Changing a nanobody's side chains against a Desulfovibrio esterase

The starting design is a 119-residue nanobody that sits against a largely helical patch of an esterase from Desulfovibrio. All structures and binding effects described here come from computation rather than measurement.

Target sequence: MIAYVHGFNSSPASNTFGLLRRVFPNAHALRYPSSGLFPENLAHLQGQVAALRAEEAGPLVLVGSSLGGFYASQLSALLACNCALFNPVVRPAQALRQFVGPNTCFHGGQRWEFTDEMCDSYAIFSDARKAFVERLVVLGRADTLLDPAEARAYWKNHARIHETDDGHSLAALDGIITETLAAWQQ

Starting nanobody sequence: QVQLVESGGGLVQAGGSLRLSCAASGSIGIIYLQGWYRQAPGKQRELVATILLPDYIQYADSVKGRFTISRDNAKNTVYLQMNSLKPEDTAVYYCRHLSVRGLLVTYYWGQGTQVTVSS

The predicted pose of the binder on its target:
Amino acid sequence: MIAYVHGFNSSPASNTFGLLRRVFPNAHALRYPSSGLFPENLAHLQGQVAALRAEEAGPLVLVGSSLGGFYASQLSALLACNCALFNPVVRPAQALRQFVGPNTCFHGGQRWEFTDEMCDSYAIFSDARKAFVERLVVLGRADTLLDPAEARAYWKNHARIHETDDGHSLAALDGIITETLAAWQQ
Amino acid sequence: QVQLVESGGGLVQAGGSLRLSCAASGSIGIIYLQGWYRQAPGKQRELVATILLPDYIQYADSVKGRFTISRDNAKNTVYLQMNSLKPEDTAVYYCRHLSVRGLLVTYYWGQGTQVTVSS
Repeated sequence: MIAYVHGFNSSPASNTFGLLRRVFPNAHALRYPSSGLFPENLAHLQGQVAALRAEEAGPLVLVGSSLGGFYASQLSALLACNCALFNPVVRPAQALRQFVGPNTCFHGGQRWEFTDEMCDSYAIFSDARKAFVERLVVLGRADTLLDPAEARAYWKNHARIHETDDGHSLAALDGIITETLAAWQQ
Repeated sequence: QVQLVESGGGLVQAGGSLRLSCAASGSIGIIYLQGWYRQAPGKQRELVATILLPDYIQYADSVKGRFTISRDNAKNTVYLQMNSLKPEDTAVYYCRHLSVRGLLVTYYWGQGTQVTVSS
């Protein structure tokens, strides 16, 4: 089964999850509050996966984009399952610092505060690269929000790196992505 | 109703040690996270250390190498060993448990225990 983790200030209503559902109609969206502390959100995601596994047999495959890619990489290591990471954040405290202050949710328009405490909770995390799992890291060459070279260097020798001509968001799931995700569910 | 009770706080000289304990009363269900947080007067509450199932442990950078989180599942208790204490570690320390049942997340807080480190 596929479980998807959304990015910062996002929800299961993301376009990336929509692309995933078109190819894999049984894909599940996990959710976490962007206002949560990293370890608390990770525990919340672990519990959601446990509930899905109690009702659905077969290999777990995690998919995440942007900050959700960071979460998927951490959860993959914790659960010993394969993952696909789309334009993943690899230094989340640094990437999120610019958003400290008032924010508006991308879906639904609710206002909320991103605090230094919330951001600092991402500063220290376990090294997911030590886990013996398969990973597909998909990088958009035109990504101007995250430097693809940073994620490429971080995941070098720990993942299969697949580069596309996309920006920060994938326009579609190509054959390498869809065939890999299909094979991991077997 | 579940309560978390912290103990082991007190007054200690700089360079000293303390061990905090946090015991849960009642039935919590499956606990996915146990953690320690602290709040100094006039400051925001900050994360100190967490342990997730099975043994995913994290520390704040300010305490790494000096503090150790551990647990005893038989006693339903989480501990914080605090060594090489500094005056800036002075705060009320709170224990937190997080239980998850499907999509339902339940957060538990302790009432706090004072730690004071004199210079």

Residues are numbered sequentially along each chain, without an antibody numbering scheme. The nanobody's CDR1 and CDR3 loops lie along the target helix running through Glu40, Ala43, His44 and Gly47. CDR2 covers a greasier area around the target's Phe38, Leu42 and Leu78, where its Tyr56 also hydrogen-bonds to target Gln74 and Ser126. The binder's Tyr37 and Arg96 meet target Glu40 with a hydrogen bond and a salt bridge, respectively.

Each variant is compared with the parent sequence, the best design up to that point. Changes are always in the binder.

The first variant is Tyr32→Trp/Tyr59→Lys. In CDR1, Tyr32 rests on the target's Gln46 and Gly47, while Tyr59 of CDR2 only grazes target Ile124. The modelled interface deteriorates sharply, and the nanobody has no reliable placement. A larger ring may fit poorly against the helix, though the new charge could also be responsible.

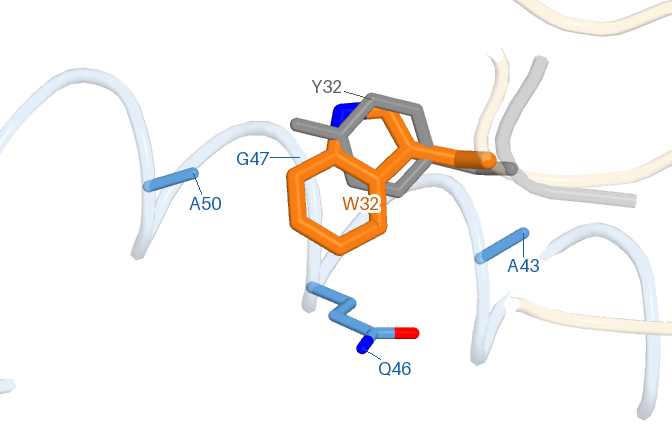
Tyr32→Trp beside target Gln46 and Gly47, with the old side chain in gray, the new one in orange and target residues in blue. These views use one predicted model apiece and draw its polar contacts as dashes; only those that persist from model to model count as bonds in the text.

Gly102→Ile/Leu103→Tyr alters CDR3, where Gly102 brushes the target's Gly47 and Ala51 and Leu103 leans on its Gln48. The result is a much worse modelled interface, with no dependable pose. Both changes add bulk, and losing glycine may also restrict the bend of the loop.

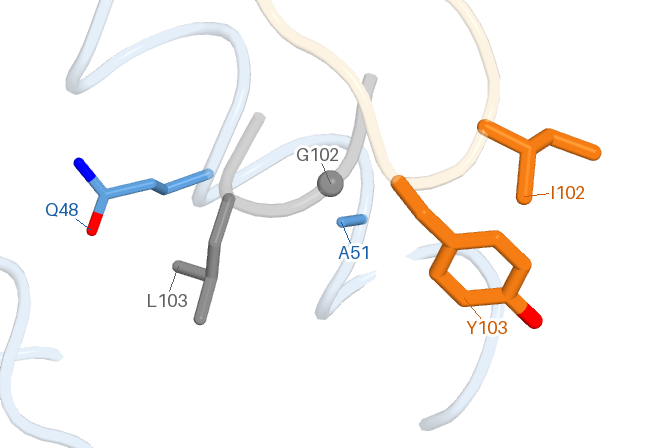
Leu103→Tyr and Gly102→Ile laid onto the parent's pose, near target Gln48 and Ala51.

In Leu52→Phe/Val100→Pro, the CDR2 leucine starts out against target Leu42 and Ala43, and the CDR3 valine against target Gly47. The modelled interface deteriorates badly and the binding position becomes uncertain. Either crowding by the ring or proline's backbone constraint could explain this.

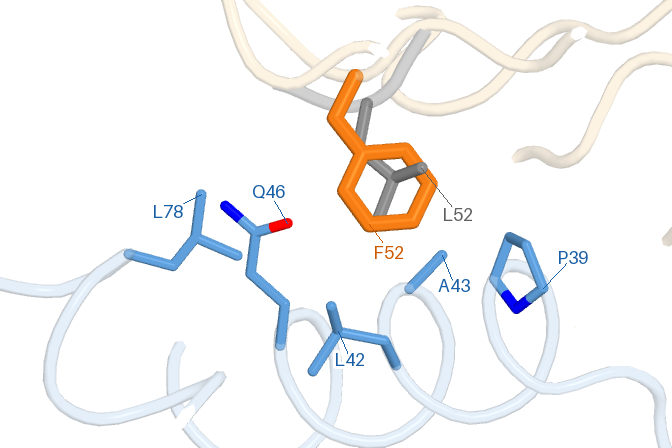
Leu52→Phe laid onto the parent's pose, near target Leu42 and Ala43.

Leu103→Gly removes the side chain that lies against the target's Gln48. This alone causes a large deterioration, leaving no trustworthy model of the complex. The leucine probably supplies useful packing, and glycine may loosen CDR3 as well.

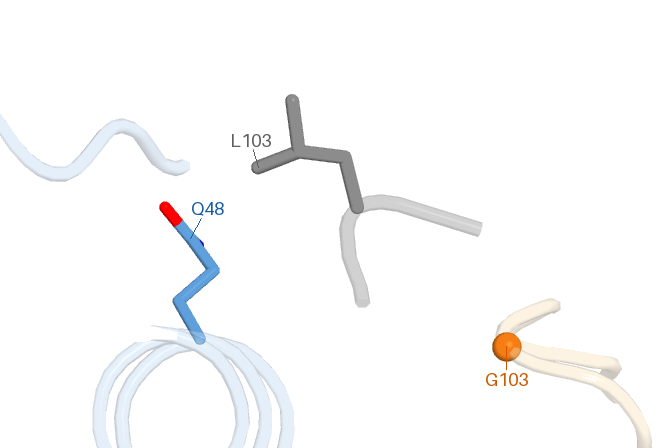
Leu103→Gly laid onto the parent's pose, beside target Gln48.

Tyr107→Trp enlarges a CDR3 residue that makes only glancing contact with target Glu40. The modelled interface is far poorer, and no pose is convincing. So light a contact does not explain the loss; the tyrosine may help hold its own loop in shape.

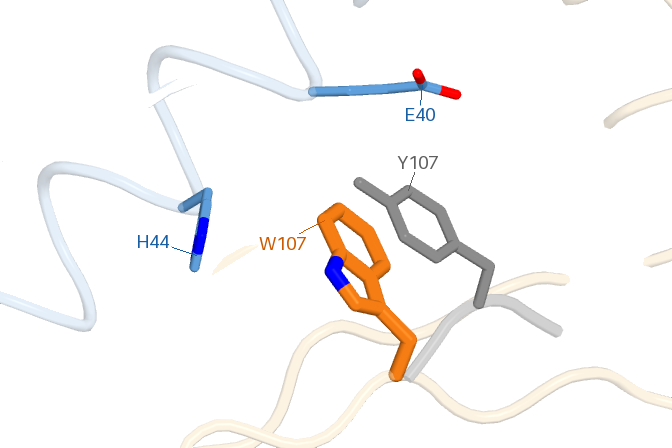
Tyr107→Trp near target Glu40 and His44.

Leu33→Tyr/Leu52→Ile changes neighbours on the target helix: Leu33 of CDR1 touches its Pro39, Glu40 and Ala43, and Leu52 its Leu42 and Ala43. The modelled interface deteriorates severely, without a settled pose. This closely covered surface may tolerate neither a larger ring nor a shifted branch point, but the effects cannot be separated.

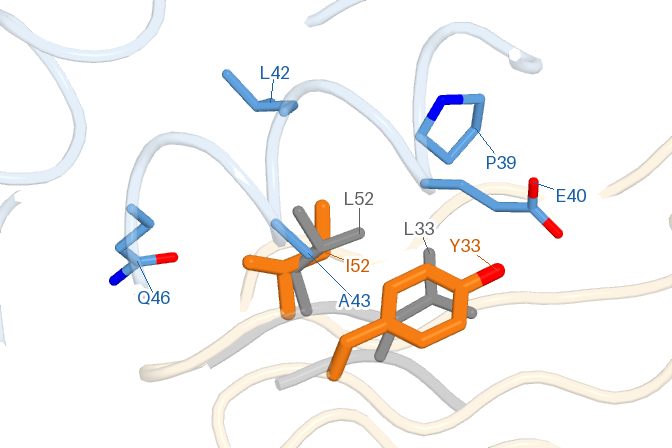
Leu52→Ile and Leu33→Tyr around target Pro39, Glu40, Leu42 and Ala43.

Next comes Pro54→Gly/Val105→Pro. Pro54 in CDR2 skims the target's Leu78, and Val105 in CDR3 sits against its His44. The modelled interface improves, and this variant becomes the parent sequence. Both new residues keep the old partners, so contacts do not explain the gain. Glycine may relax CDR2, or proline may steady CDR3 beside the histidine ring.

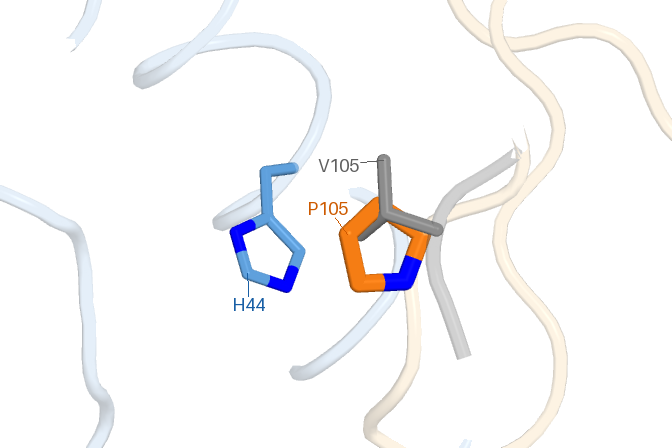
Val105→Pro beside target His44.

Gln58→Met/Leu98→Phe/Val100→Leu spans CDR2 and CDR3. Gln58 touches target Phe38 and hydrogen-bonds to the backbone of target Ile124; Leu98 meets target Glu40, and Val100 now contacts target His44 and Gly47. Here the modelled interface improves greatly, and all three changes are carried forward.

Met58 gives up the hydrogen bond but nestles among the target's Pro39, Leu42, Ile124 and Phe125, a hydrophobic cluster that plausibly suits a flexible, nonpolar chain better than an amide. Phe98 lies on target Ala43 and His44, and Leu100 on His44. Elsewhere, the binder's Leu47 reaches target Ile124 and its Tyr56 reaches target Ala77. Binder Ile57 gains a backbone hydrogen bond to target Ser126, while Tyr56 loses its bond to that serine and binder Thr50 leaves target Pro39. No single change can be given the credit.

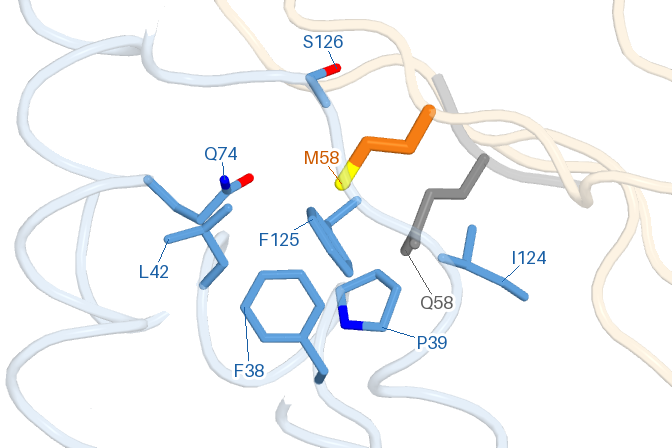
Gln58→Met among target Phe38, Pro39, Leu42, Ile124 and Phe125.

Tyr32→Arg/Leu52→Tyr/Leu53→Ala replaces the ring on target Gln46 and Gly47, the leucine on target Leu42 and Ala43, and a CDR2 residue with a backbone hydrogen bond to Gln46. A steep deterioration follows, with no credible pose. Charged or polar groups may be unwelcome on this uncharged stretch of helix.

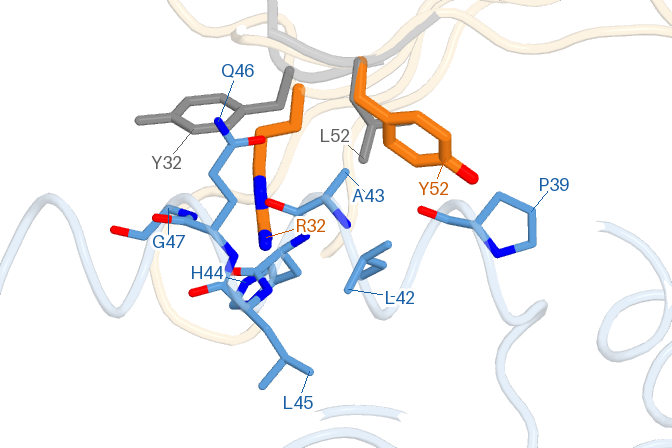
Leu52→Tyr and Tyr32→Arg laid onto the parent's pose, along target Leu42, Ala43, Gln46 and Gly47.

Tyr107→Gly strips away a ring that, in the current parent, rests against target Glu40. The modelled interface deteriorates markedly and the nanobody cannot be placed with confidence. Since tryptophan also fares poorly here, tyrosine's particular size and shape seem to matter.

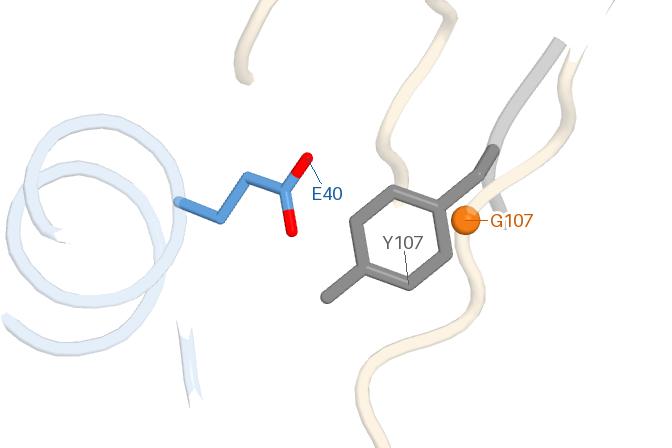
Tyr107→Gly beside target Glu40.

Leu100→Phe/Tyr107→Gly combines that same removal near target Glu40 with a ring in place of the leucine on target His44. Again the modelled interface falls far below the parent's. Phe100 contacts target His44 and Gly47, but Gly107 has no lasting partner, and the binder's Leu103 loses a backbone hydrogen bond to His44. Gly107 is damaging by itself, so this says little against Phe100.

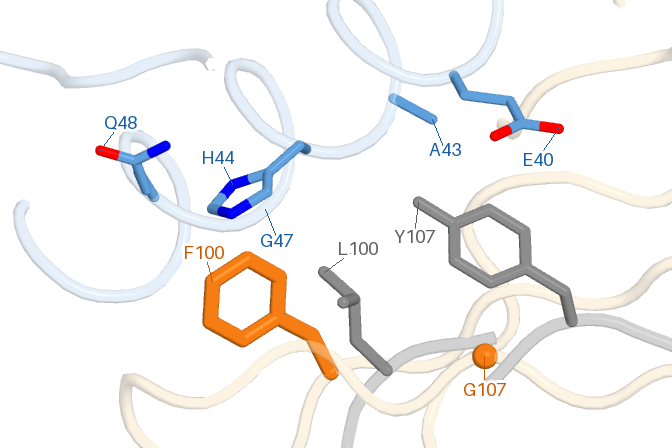
Leu100→Phe and Tyr107→Gly near target Glu40, His44 and Gly47.

Met58→Val/Tyr107→His shortens the side chain among target Pro39, Leu42, Ile124 and Phe125 and swaps the ring beside target Glu40. The modelled interface worsens greatly, and its geometry is unreliable. Valine may be too short to span the cluster, although histidine could account for the loss too.

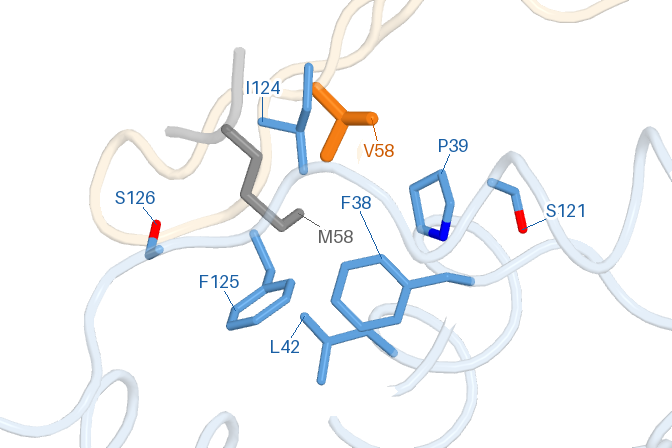
Met58→Val among target Pro39, Leu42, Ile124 and Phe125.

Tyr32→His/Leu53→Thr/Tyr107→Ser affects the binder's contacts with target Gln46 and Gly47, its backbone bond to Gln46, and its contact with target Glu40. The deterioration is large. Thr53 keeps the bond, which needs no particular side chain, but His32 only skims the helix and Ser107 makes no stable contact. The binder's Leu33 also slips off Glu40. Smaller, more polar residues probably cover the surface less well.

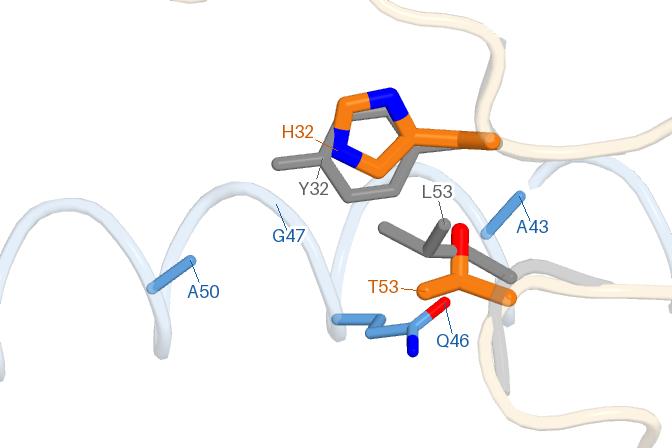
Tyr32→His and Leu53→Thr near target Ala43, Gln46 and Gly47.

In Leu53→Pro/Tyr59→Gly/Leu100→Ile, the original residues respectively bond to target Gln46 through the backbone, graze target Ile124 and lie on target His44. The modelled interface deteriorates heavily, and no clear pose emerges. Proline and glycine could both distort CDR2, so the isoleucine cannot be judged separately.

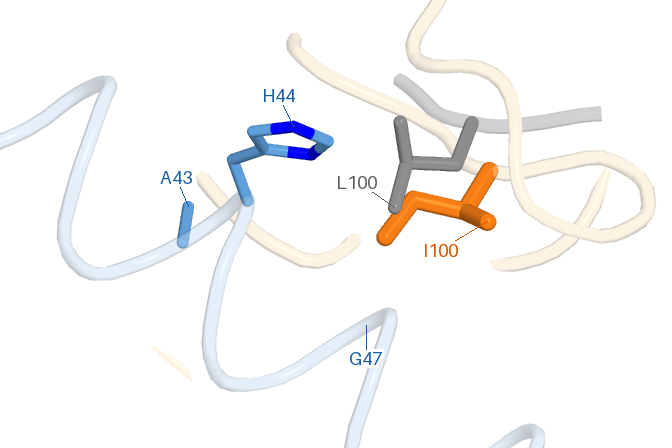
Leu100→Ile near target Ala43, His44 and Gly47.

Tyr32→Thr/Phe98→Asn/Leu103→Lys exchanges residues that together cover the target's Ala43, His44, Gln46, Gly47 and Gln48. This leaves the modelled interface much worse and the pose in doubt. Each replacement is more polar, so the likely cost is lost nonpolar packing along the helix.

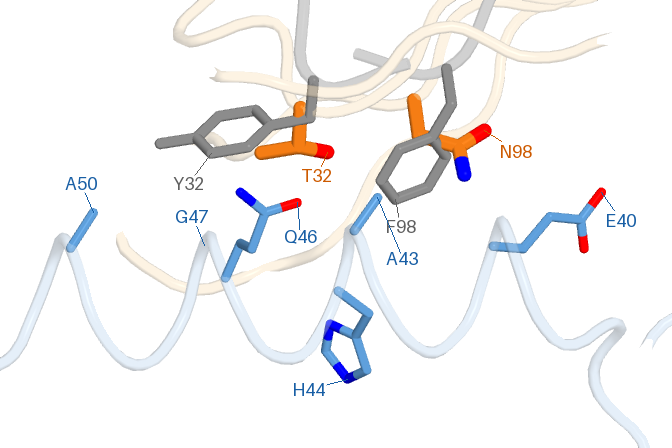
Tyr32→Thr and Phe98→Asn along target Ala43, His44, Gln46 and Gly47.

Phe98→Met alters only the side chain on target Ala43 and His44. The modelled interface improves, giving a new parent sequence. Methionine touches the same residues, so the contacts offer no direct explanation; a flexible chain may settle against them more comfortably than a rigid ring.

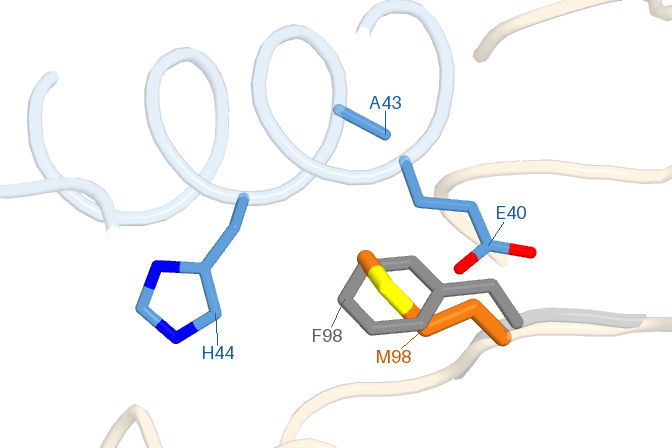
Phe98→Met beside target Glu40, Ala43 and His44.

Leu53→Thr/Met98→Val changes the residue bonded to target Gln46 and the methionine on target Ala43 and His44. The modelled interface deteriorates substantially. Thr53 retains the backbone bond, but Val98 contacts target Glu40 instead, and the binder's Met58 loses target Leu42 and Ile124. A new salt bridge from binder Arg45 to target Glu117 does not compensate. Valine may lack the reach, though threonine's share is unknown.

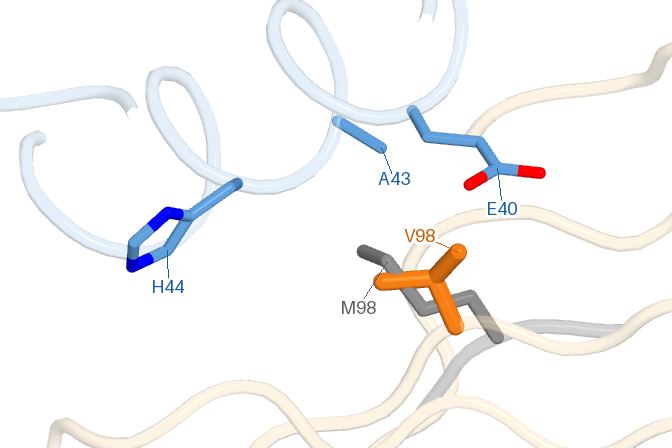
Met98→Val near target Glu40, Ala43 and His44.

Tyr32→Leu/Leu33→Ala/Met98→Phe replaces side chains covering the target helix from Pro39 to Gly47. The modelled interface ends up far worse. Leu32 shifts to target Ala43, which Ala33 scarcely reaches, and Phe98 meets target Glu40 and His44. The Arg45 salt bridge reappears, but the binder's Tyr37 loses its hydrogen bond to Glu40. Thinner CDR1 packing probably adds to the known disadvantage of phenylalanine against methionine.

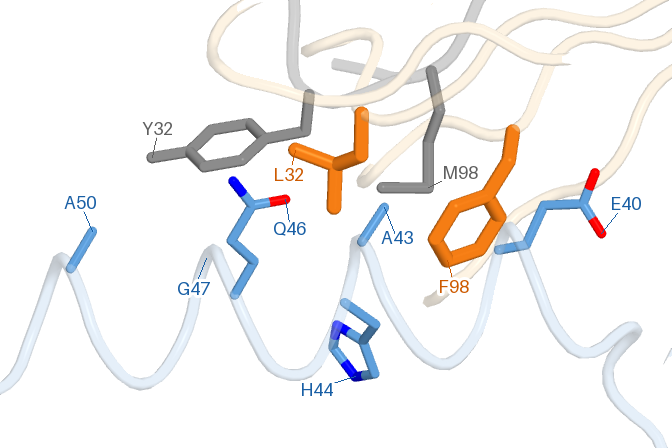
Met98→Phe and Tyr32→Leu along target Glu40, Ala43, His44 and Gln46.

The best design overall carries Pro54→Gly/Gln58→Met/Leu98→Met/Val100→Leu/Val105→Pro. Its modelled interface is confidently placed and greatly improved over the start.

Final nanobody sequence: QVQLVESGGGLVQAGGSLRLSCAASGSIGIIYLQGWYRQAPGKQRELVATILLGDYIMYADSVKGRFTISRDNAKNTVYLQMNSLKPEDTAVYYCRHMSLRGLLPTYYWGQGTQVTVSS

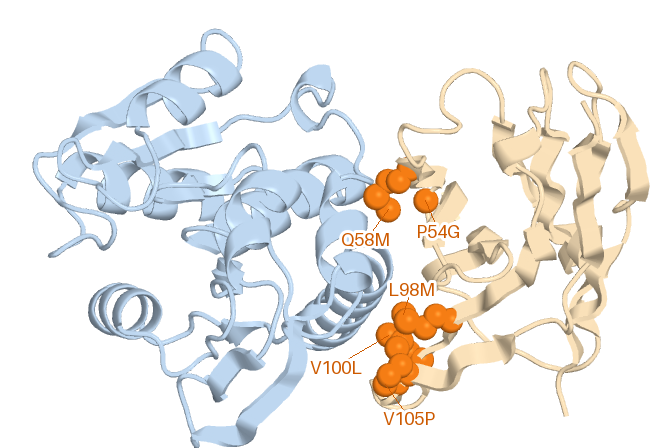
The whole final complex, with the target in pale blue, the binder in pale orange and side chains that differ from the start as orange spheres.

Against this target, the predictions favor close, mostly nonpolar coverage of two adjoining surfaces. On the target helix from Pro39 to Gln48, they favor the binder's Tyr32, Leu33 and Leu52, with Met98, Leu100 and Pro105 gathered around target His44 and Leu103 beside target Gln48. At the hydrophobic cluster of target Pro39, Leu42, Ile124 and Phe125, they favor a long, flexible side chain such as the binder's Met58, with its Tyr56 alongside. The best model also keeps polar anchors: binder Tyr37 and Arg96 to target Glu40, Tyr56 to target Gln74, and backbone bonds to target His44, Gln46 and Ser126.

The clearest predicted preferences, from single changes, are methionine over phenylalanine at binder position 98, leucine over glycine at 103, and tyrosine over tryptophan or glycine at 107, despite that tyrosine's modest contact. Less certainly, because the changes come in combinations, the predictions disfavor replacing the binder's Tyr32, Leu33 or Leu52, shortening its methionines, or putting charged and small polar side chains where nonpolar ones cover the helix.